Mutating a nanobody against a DUF1805 domain protein

The site on this target, a DUF1805 domain-containing protein from a Bdellovibrionales bacterium, mixes hydrophobic side chains with histidines, glutamates and lysines across helices, strands and loops. A binder has to cover the oily patches without leaving the neighboring polar groups buried and unpaired.

Target sequence: MTLNGYEKMRLDLAMPLLIIRGKRGFVSNPYMNASVCSRKTKEACAIVAGEIHSHHEMIEAKVIEVSDTARALGVRVGMTGGEALARFK

Starting nanobody: QVQLQESGGGLVQAGGSLRLSCAASGTTDDILLMGWYRQAPGKQREWVAGIILDDSIEYADFVKGRFTISRDNAKNTVFLQMNSLKPEDTAVYYCNRRGFLSRSSDSPWGKGTQVTVSS

Co-folded model of the target and the binder:
């Protein structure tokens, strides 16, 4: 079940792995890079900068990488995580 | 542009309680993040608590169970119930929200509401 069309995920590794997923794509911290999304799944993803520890930080953080599909949806480097999520609704 | 109005601050003795309110007007945007921040004199504004994606709540570590964020049924007003107040909680408290409909959909900062906790 998705609340408001988005799903949050957290895995407590040494630094937390953080994801917010919409219907058309997801935002993640840098445990992965956008080229994996582009090469393997054609999935829309955007990677945000920095050491973030919570989802509120992810919404405010700067997008530093954008997969090909996310770029086609209008996501650009320099957007916030929240702006990227708007394209993934 | 979304307008936010904070209220409910005041002077209270240590150990006391206050309930802050944040009324939003002029918006129909979906909200990704609605939250409370605070700024003490000479310090940077810091996160206190917020509602994420309209369903989950995140608190700063220093809250330690003393504050509770909630929202009314119409989702126009967000509250911060502040219990067991300490002098270090003295600050101007701001609410702010993040929408996702435009690049400048974030709310501007309001004037805030002063909370002063005397020892």
């Amino acid at each position: 079940m998705t609340l408001n069309g988005y799903e949050k995920m957290r895995l407590d590794l040494a630094m937390p792995l953080l994801i917010i997923r919409g219907k058309r794509g997801f935002v993640s911290n840098p445990y992965m890079n956008a080229s994996v999304c582009s090469r393997k799944t054609k999935e829309a993803c955007a990677i945000v900068a920095g050491e973030i520890h919570s989802h509120h930080e992810m919404i405010e953080a700067k997008v530093i990488e954008v997969s090909d599909t996310a770029r086609a949806l209008g996501v650009r480097v320099g957007m916030t995580g929240g702006e990227a999520l708007a394209r993934f609704k | 542009q979304v307008q936010l109005q904070e209220s409910g601050g005041g002077l209270v003795q240590a150990g006391g309680s206050l309930r802050l309110s944040c009324a939003a007007s002029g918006t129909t945007d979906d909200i990704l993040l609605m939250g409370w921040y605070r700024q003490a004199p000479g310090k940077q504004r810091e996160w206190v608590a917020g509602i994420i994606l309209d369903d989950s709540i995140e608190y700063a570590d220093f809250v330690k169970g003393r504050f509770t964020i909630s929202r009314d049924n119409a989702k126009n007003t967000v509250f911060l119930q502040m219990n067991s107040l300490k002098p270090e909680d003295t600050a101007v408290y701001y609410c702010n929200r993040r929408g996702f409909l435009s690049r400048s959909s974030d709310s501007p900062w309001g004037k805030g509401t002063q909370v002063t906790v005397s020892s």

All structures and binding effects here are computed, not measured. Numbering runs sequentially along each chain rather than by an antibody scheme, and residues belong to the binder unless marked as the target's. Each round mutates the parent sequence, meaning the best design so far.

In the starting model, L32 and L33 of CDR1 rest against target I59, and D30 pairs with target K89. In CDR2, L53 lies against target Y6, K8 and I20, while E58 hydrogen-bonds to target H55 and H56. R98 of CDR3 forms a salt bridge with target E60.

Round 1 is I52D/D54E/S104G. I52 lies against target H56, while D54 and S104 graze target N4 and E83, respectively. With these mutations, predicted affinity falls. The variant cannot be placed with confidence. A carboxylate at a nonpolar contact like position 52 could be costly to desolvate, but the three effects are not separated.

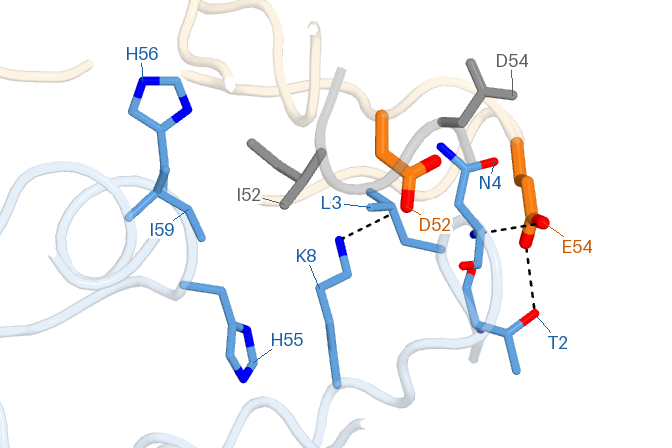
D54E and I52D with target N4, H55 and H56, showing old side chains in gray, new ones in orange and target residues in blue. Dashes in these pictures mark polar contacts in a single prediction; the text counts only contacts that most of the models share.

Round 2 is I31V/L33T/S107G. Only L33 has steady contacts, with target H56, I59 and E60. Between variant and parent sequence, the predicted binding advantage goes to the parent. No reliable pose emerges. The smaller, more polar threonine may cover this helix less well than leucine.

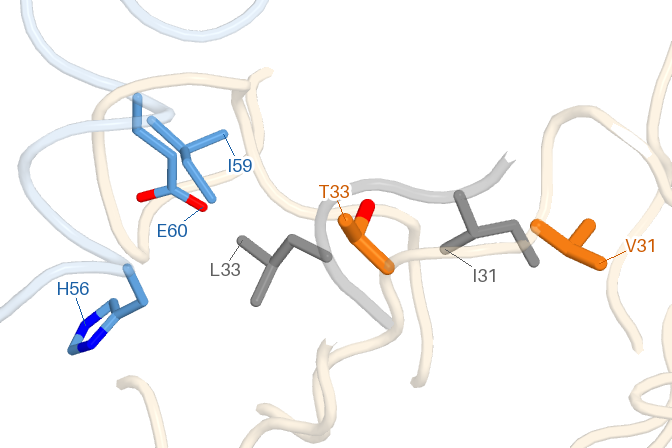
L33T and I31V laid onto the parent's pose, with target H56, I59 and E60.

Round 3 is L33F/F100R. L33 sits on that same helix, and F100 in CDR3 brushes target Y6 and A86. With this pair, the binder is predicted to hold the target less firmly. Its placement is uncertain, and either extra bulk at 33 or a charge at 100 could be responsible.

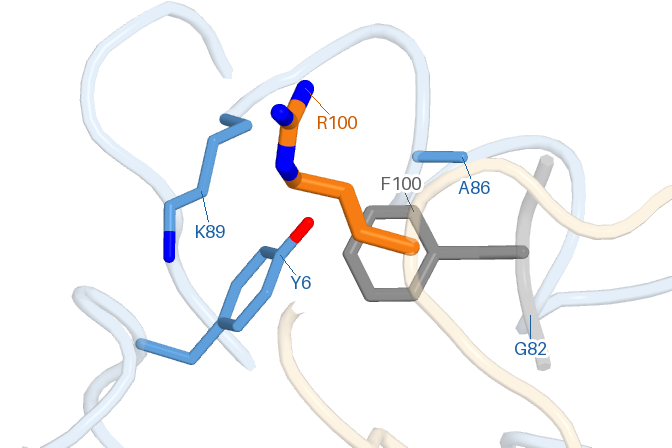
F100R with target Y6, G82, A86 and K89.

Round 4 is F100Y, adding a hydroxyl to the ring that brushes target Y6 and A86. Compared with the parent sequence, the variant shows a gain in predicted affinity, and F100Y is carried forward. Y100 only skims target A86, so the contacts do not explain the gain. A more polar ring may suit a partly exposed position.

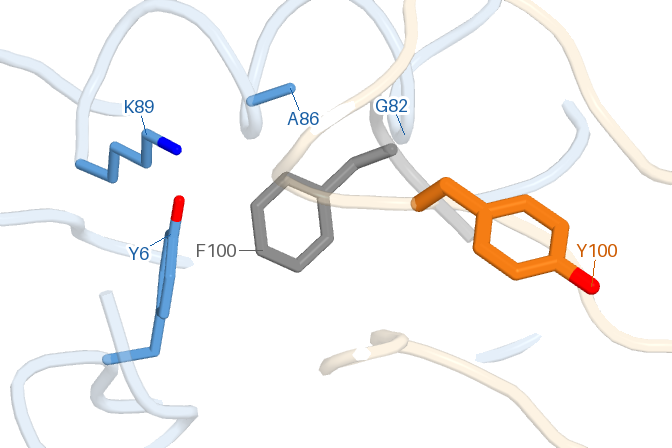
F100Y with target Y6, G82, A86 and K89.

Round 5 is D30G/D54Q, removing two negative charges. In the current parent, D30 has no steady partner and D54 rests on target L3. The computed effect on binding is strongly unfavorable. There is no dependable pose, and this round alone cannot assign the loss to either mutation.

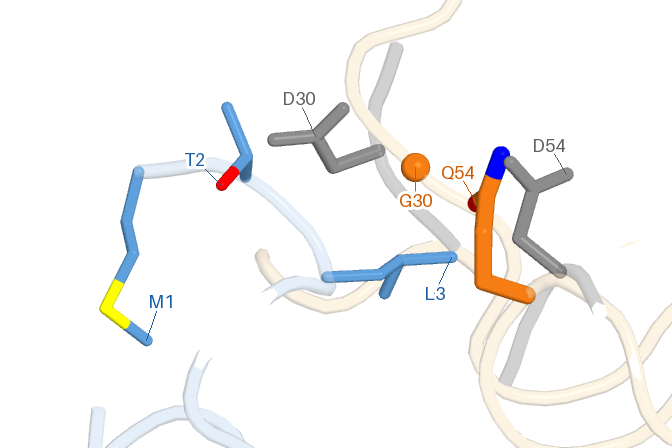
D54Q and D30G laid onto the parent's pose, with target M1, T2 and L3.

Round 6 is D30G/N96I. Neither D30 nor N96, in CDR3, touches the target consistently. Modified this way, the binder rises in predicted affinity, and both mutations join the parent sequence. G30 remains free of steady contacts, while I96 meets target E60. The pose shifts: I52 gains target H55 and I59, and Y100 gains target Y6, while L32 leaves target L85 and L101 leaves target A86. Isoleucine may help seat the binder against the helix, though glycine's flexibility could also contribute.

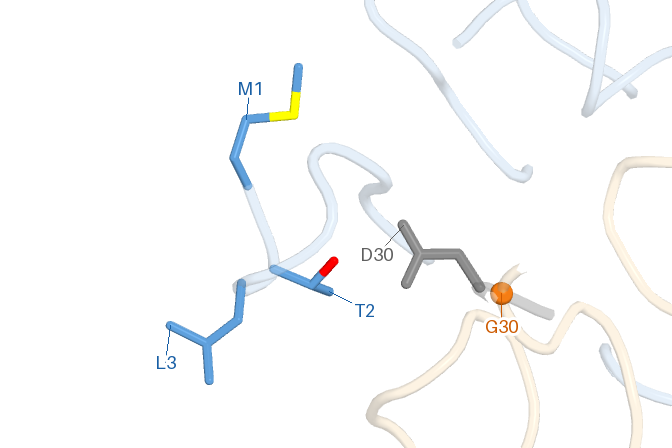
D30G with target M1, T2 and L3.

Round 7 is D54Q/R103P. D54 now lies against target N4, and R103 grazes target E83. Predicted binding favors the parent sequence by a wide margin. The variant adopts a different pose, with Q54 just reaching target K40 and P103 against target E7, which suggests that the pair undermines the earlier arrangement.

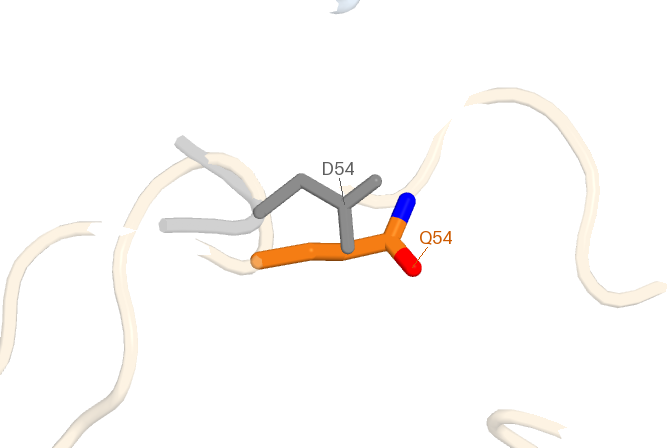
D54Q with the old binder laid onto the new pose, and no target residue near enough to draw.

Round 8 is L33F/Y100K/S104T. L33 contacts target I59 and E60, Y100 contacts target Y6, A86 and K89, and the S104 backbone hydrogen-bonds to target E83. This binder is expected to hold the target far less firmly. It has no trustworthy pose. Lysine gives up a ring and might be repelled by target K89, and phenylalanine may crowd the helix.

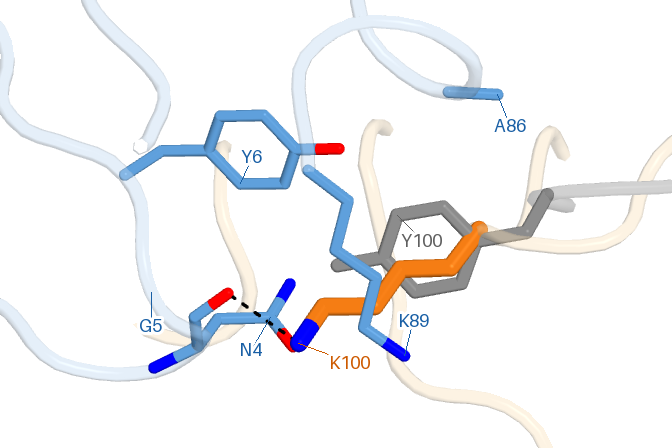
Y100K with target Y6, A86 and K89.

Round 9 is D54Q alone, at the aspartate resting on target N4. Relative to the parent sequence, the variant shows a large loss of predicted affinity. Its contacts cannot be assigned reliably, but this mutation is enough to do damage and may account for rounds 5 and 7. Glutamine is longer and uncharged, and either difference could matter.

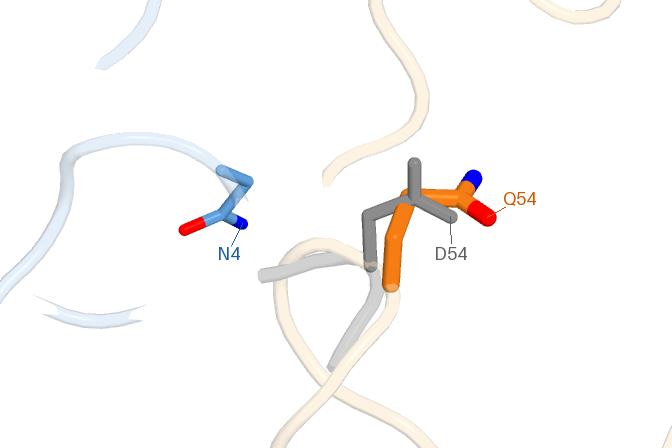
D54Q laid onto the parent's pose, with target N4.

Round 10 is R98Y, replacing the arginine that pairs with target E60. The modelled effect is highly unfavorable for binding. No confident placement is found. Tyrosine cannot offset the glutamate's charge, so loss of the salt bridge is the likely cause.

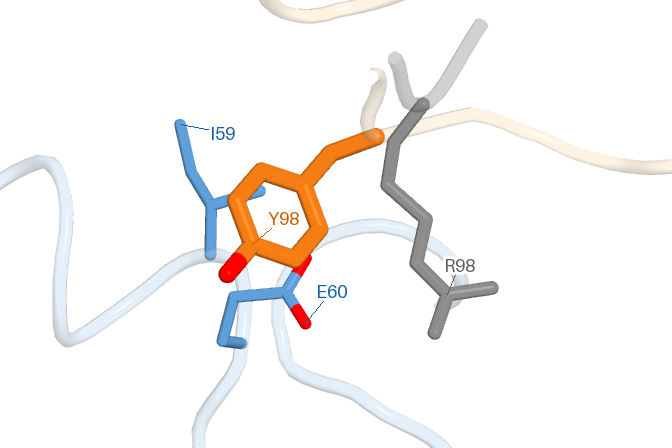
R98Y laid onto the parent's pose, with target I59 and E60.

Round 11 is T28I/R103P/S104T. T28 has no steady contact, R103 skims target E83, and the S104 backbone hydrogen-bonds to that glutamate. Predicted affinity rises with these mutations, and all three are kept. P103 settles against target E83, T104 only grazes it, and I28 finds no steady partner. L32 also gains target I59. Proline may stiffen CDR3 in a useful shape, but its contribution is not isolated.

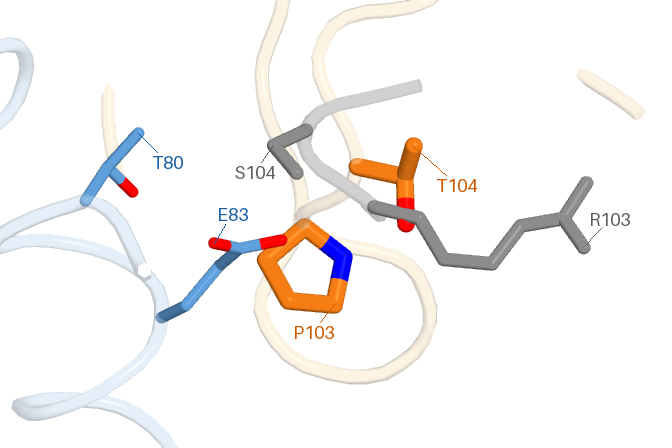
S104T and R103P with target T80 and E83.

Round 12 is D55S/S56D, moving a negative charge one place along CDR2. D55 touches target T2 and hydrogen-bonds to the backbone of target L3, while S56 touches and hydrogen-bonds to target K8. The advantage in computed binding stays with the parent sequence. D56 makes a salt bridge with target K8, but S55 only brushes target L3 and N4. The new ion pair apparently does not repay the lost hydrogen bonds.

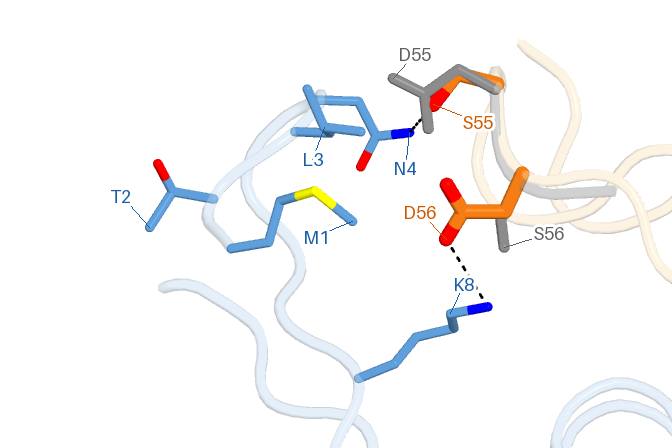
S56D and D55S with target T2, L3, N4 and K8.

Round 13 is D54Q/D55S. In this parent, D54 hydrogen-bonds to target N4, beside D55 on target T2 and L3. With both replaced, the modelled hold on the target is much weaker. Q54 scarcely reaches target N4, and S55 has no steady contact. Framework Y37 gains target E60, but L53 loses target K8 and Y100 loses target Y6, suggesting a disturbance that spreads beyond the mutated pair.

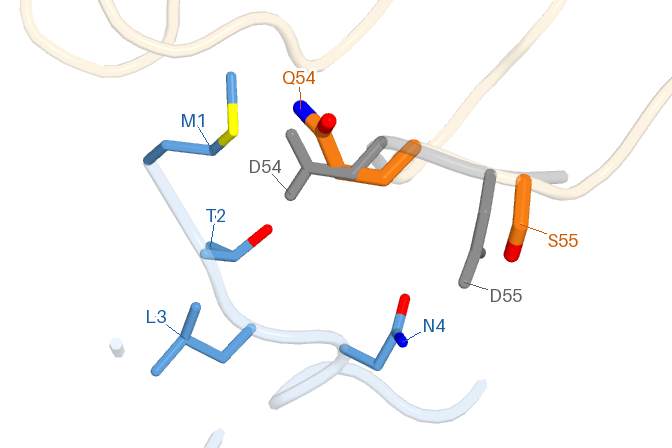
D54Q and D55S with target M1, T2, L3 and N4.

Round 14 is D55S alone, at the contact with target T2 and the target L3 backbone. Against the parent sequence, it shows a loss of predicted affinity. S55 keeps neither contact, and Y100 slips off target A86. Serine is probably too short to replace the carboxylate as a hydrogen-bond partner.

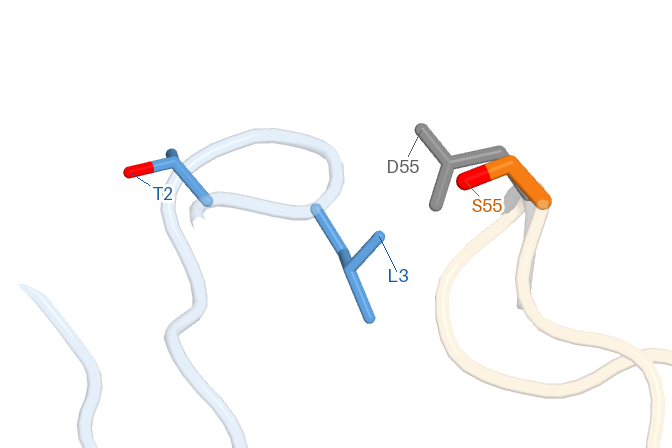
D55S with target T2 and L3.

Round 15 is S56D alone, at the serine hydrogen-bonded to target K8. The predicted effect on binding is unfavorable. D56 still touches that lysine but forms neither a hydrogen bond nor a salt bridge, although Y100 gains a hydrogen bond to target N4. A third consecutive aspartate may add repulsion, and round 12 also suggests that an acid here brings little net benefit.

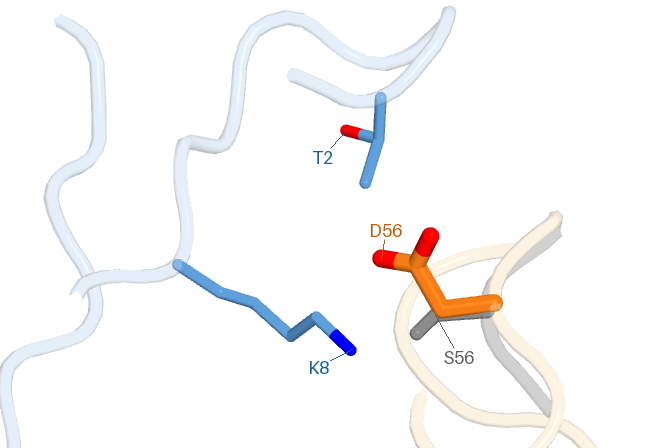
S56D with target T2 and K8.

Round 16 is D54Q, now in a parent where D54 hydrogen-bonds to target N4. With this mutation, computed affinity falls sharply. Q54 touches the asparagine without the hydrogen bond. Y37 gains a bond to target E60, but L32, L53 and Y100 lose target I59, K8 and Y6, respectively. The short aspartate seems to position CDR2 in a way that supports packing elsewhere.

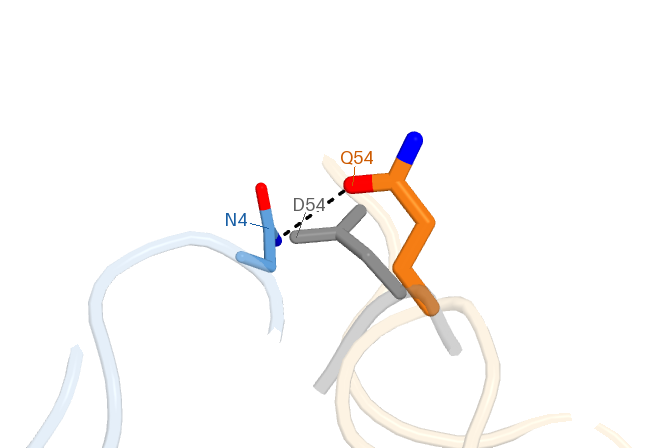
D54Q with target N4.

Round 17 is Y100L, replacing the ring that lies against target Y6 and A86. In predicted binding, the parent sequence has a large advantage. L100 contacts target Y6 and K89, while I52 loses target H55 and I59 and S56 no longer packs against target K8. Hydrophobicity alone appears insufficient. Together with round 4, this suggests that tyrosine's hydroxyl matters, and perhaps its flat ring too.

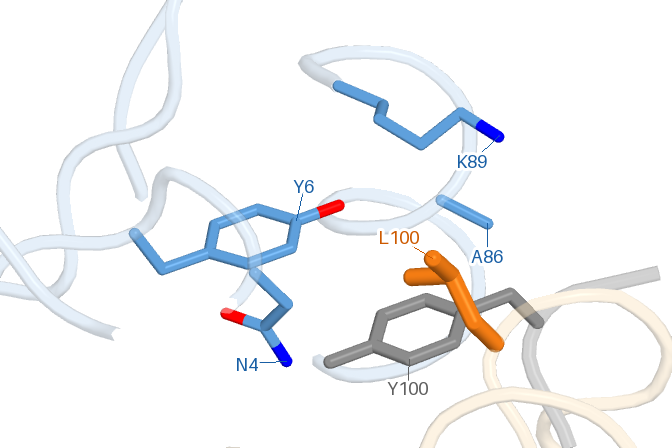
Y100L with target N4, Y6, A86 and K89.

Round 18 is D54Q/D55S/L101G. The aspartates hydrogen-bond to target N4 and L3, and L101 has no steady contact. The variant is predicted to grip the target far less firmly. Q54 rests on target N4 and S55 grazes target L3, with both hydrogen bonds gone, while G101 has no steady partner. The CDR2 mutations could explain the loss, leaving the effect of L101G unknown.

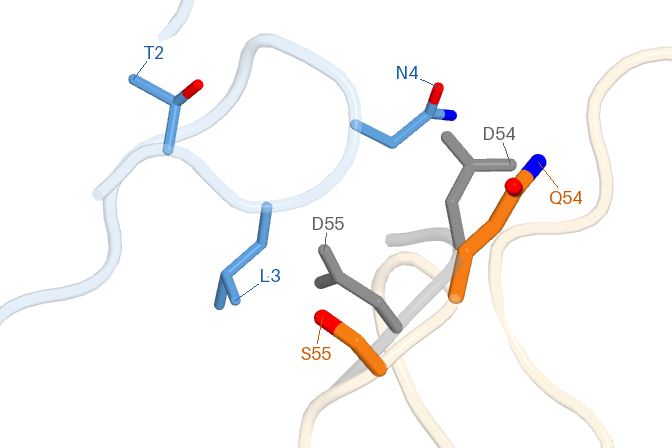
D55S and D54Q with target T2, L3 and N4.

The best design comes from round 11 and carries T28I/D30G/N96I/F100Y/R103P/S104T. Its predicted binding is far better than that of the starting nanobody, and its interface is modelled with moderate confidence.

Final sequence: QVQLQESGGGLVQAGGSLRLSCAASGTIDGILLMGWYRQAPGKQREWVAGIILDDSIEYADFVKGRFTISRDNAKNTVFLQMNSLKPEDTAVYYCIRRGYLSPTSDSPWGKGTQVTVSS

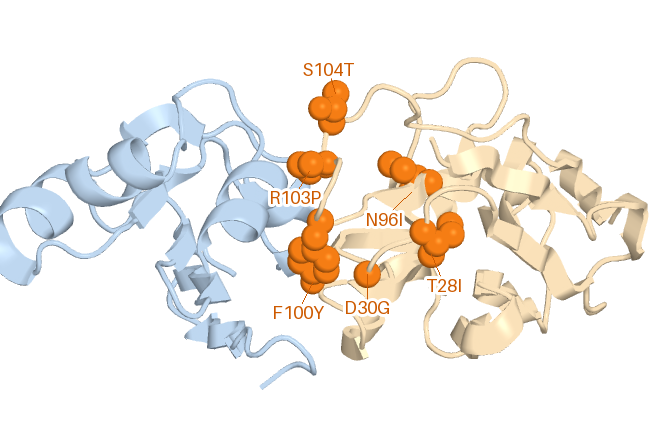
The final complex, with the target in pale blue, the binder in pale orange and side chains that differ from the start as orange spheres.

The predictions favor short polar side chains in CDR2 facing the target's N-terminal segment: aspartate at 54 for target N4, aspartate at 55 for the target L3 backbone, and serine at 56 for target K8. In CDR3 they favor arginine at 98 opposite target E60, and tyrosine at 100 against target Y6 and A86. Single mutations support each of these choices.

The modelled interface also relies on nonpolar L32, L33, W47 and I52 along the target helix spanning H55 to E60, on L53 against target Y6 and I20, and on E58 bonding to the target's histidine pair, although none is mutated alone. D30G/N96I and T28I/R103P/S104T are supported only as groups. The predictions argue most strongly against glutamine at 54, tyrosine at 98 and leucine at 100, and also against serine at 55 or aspartate at 56, even with a target lysine beside the latter.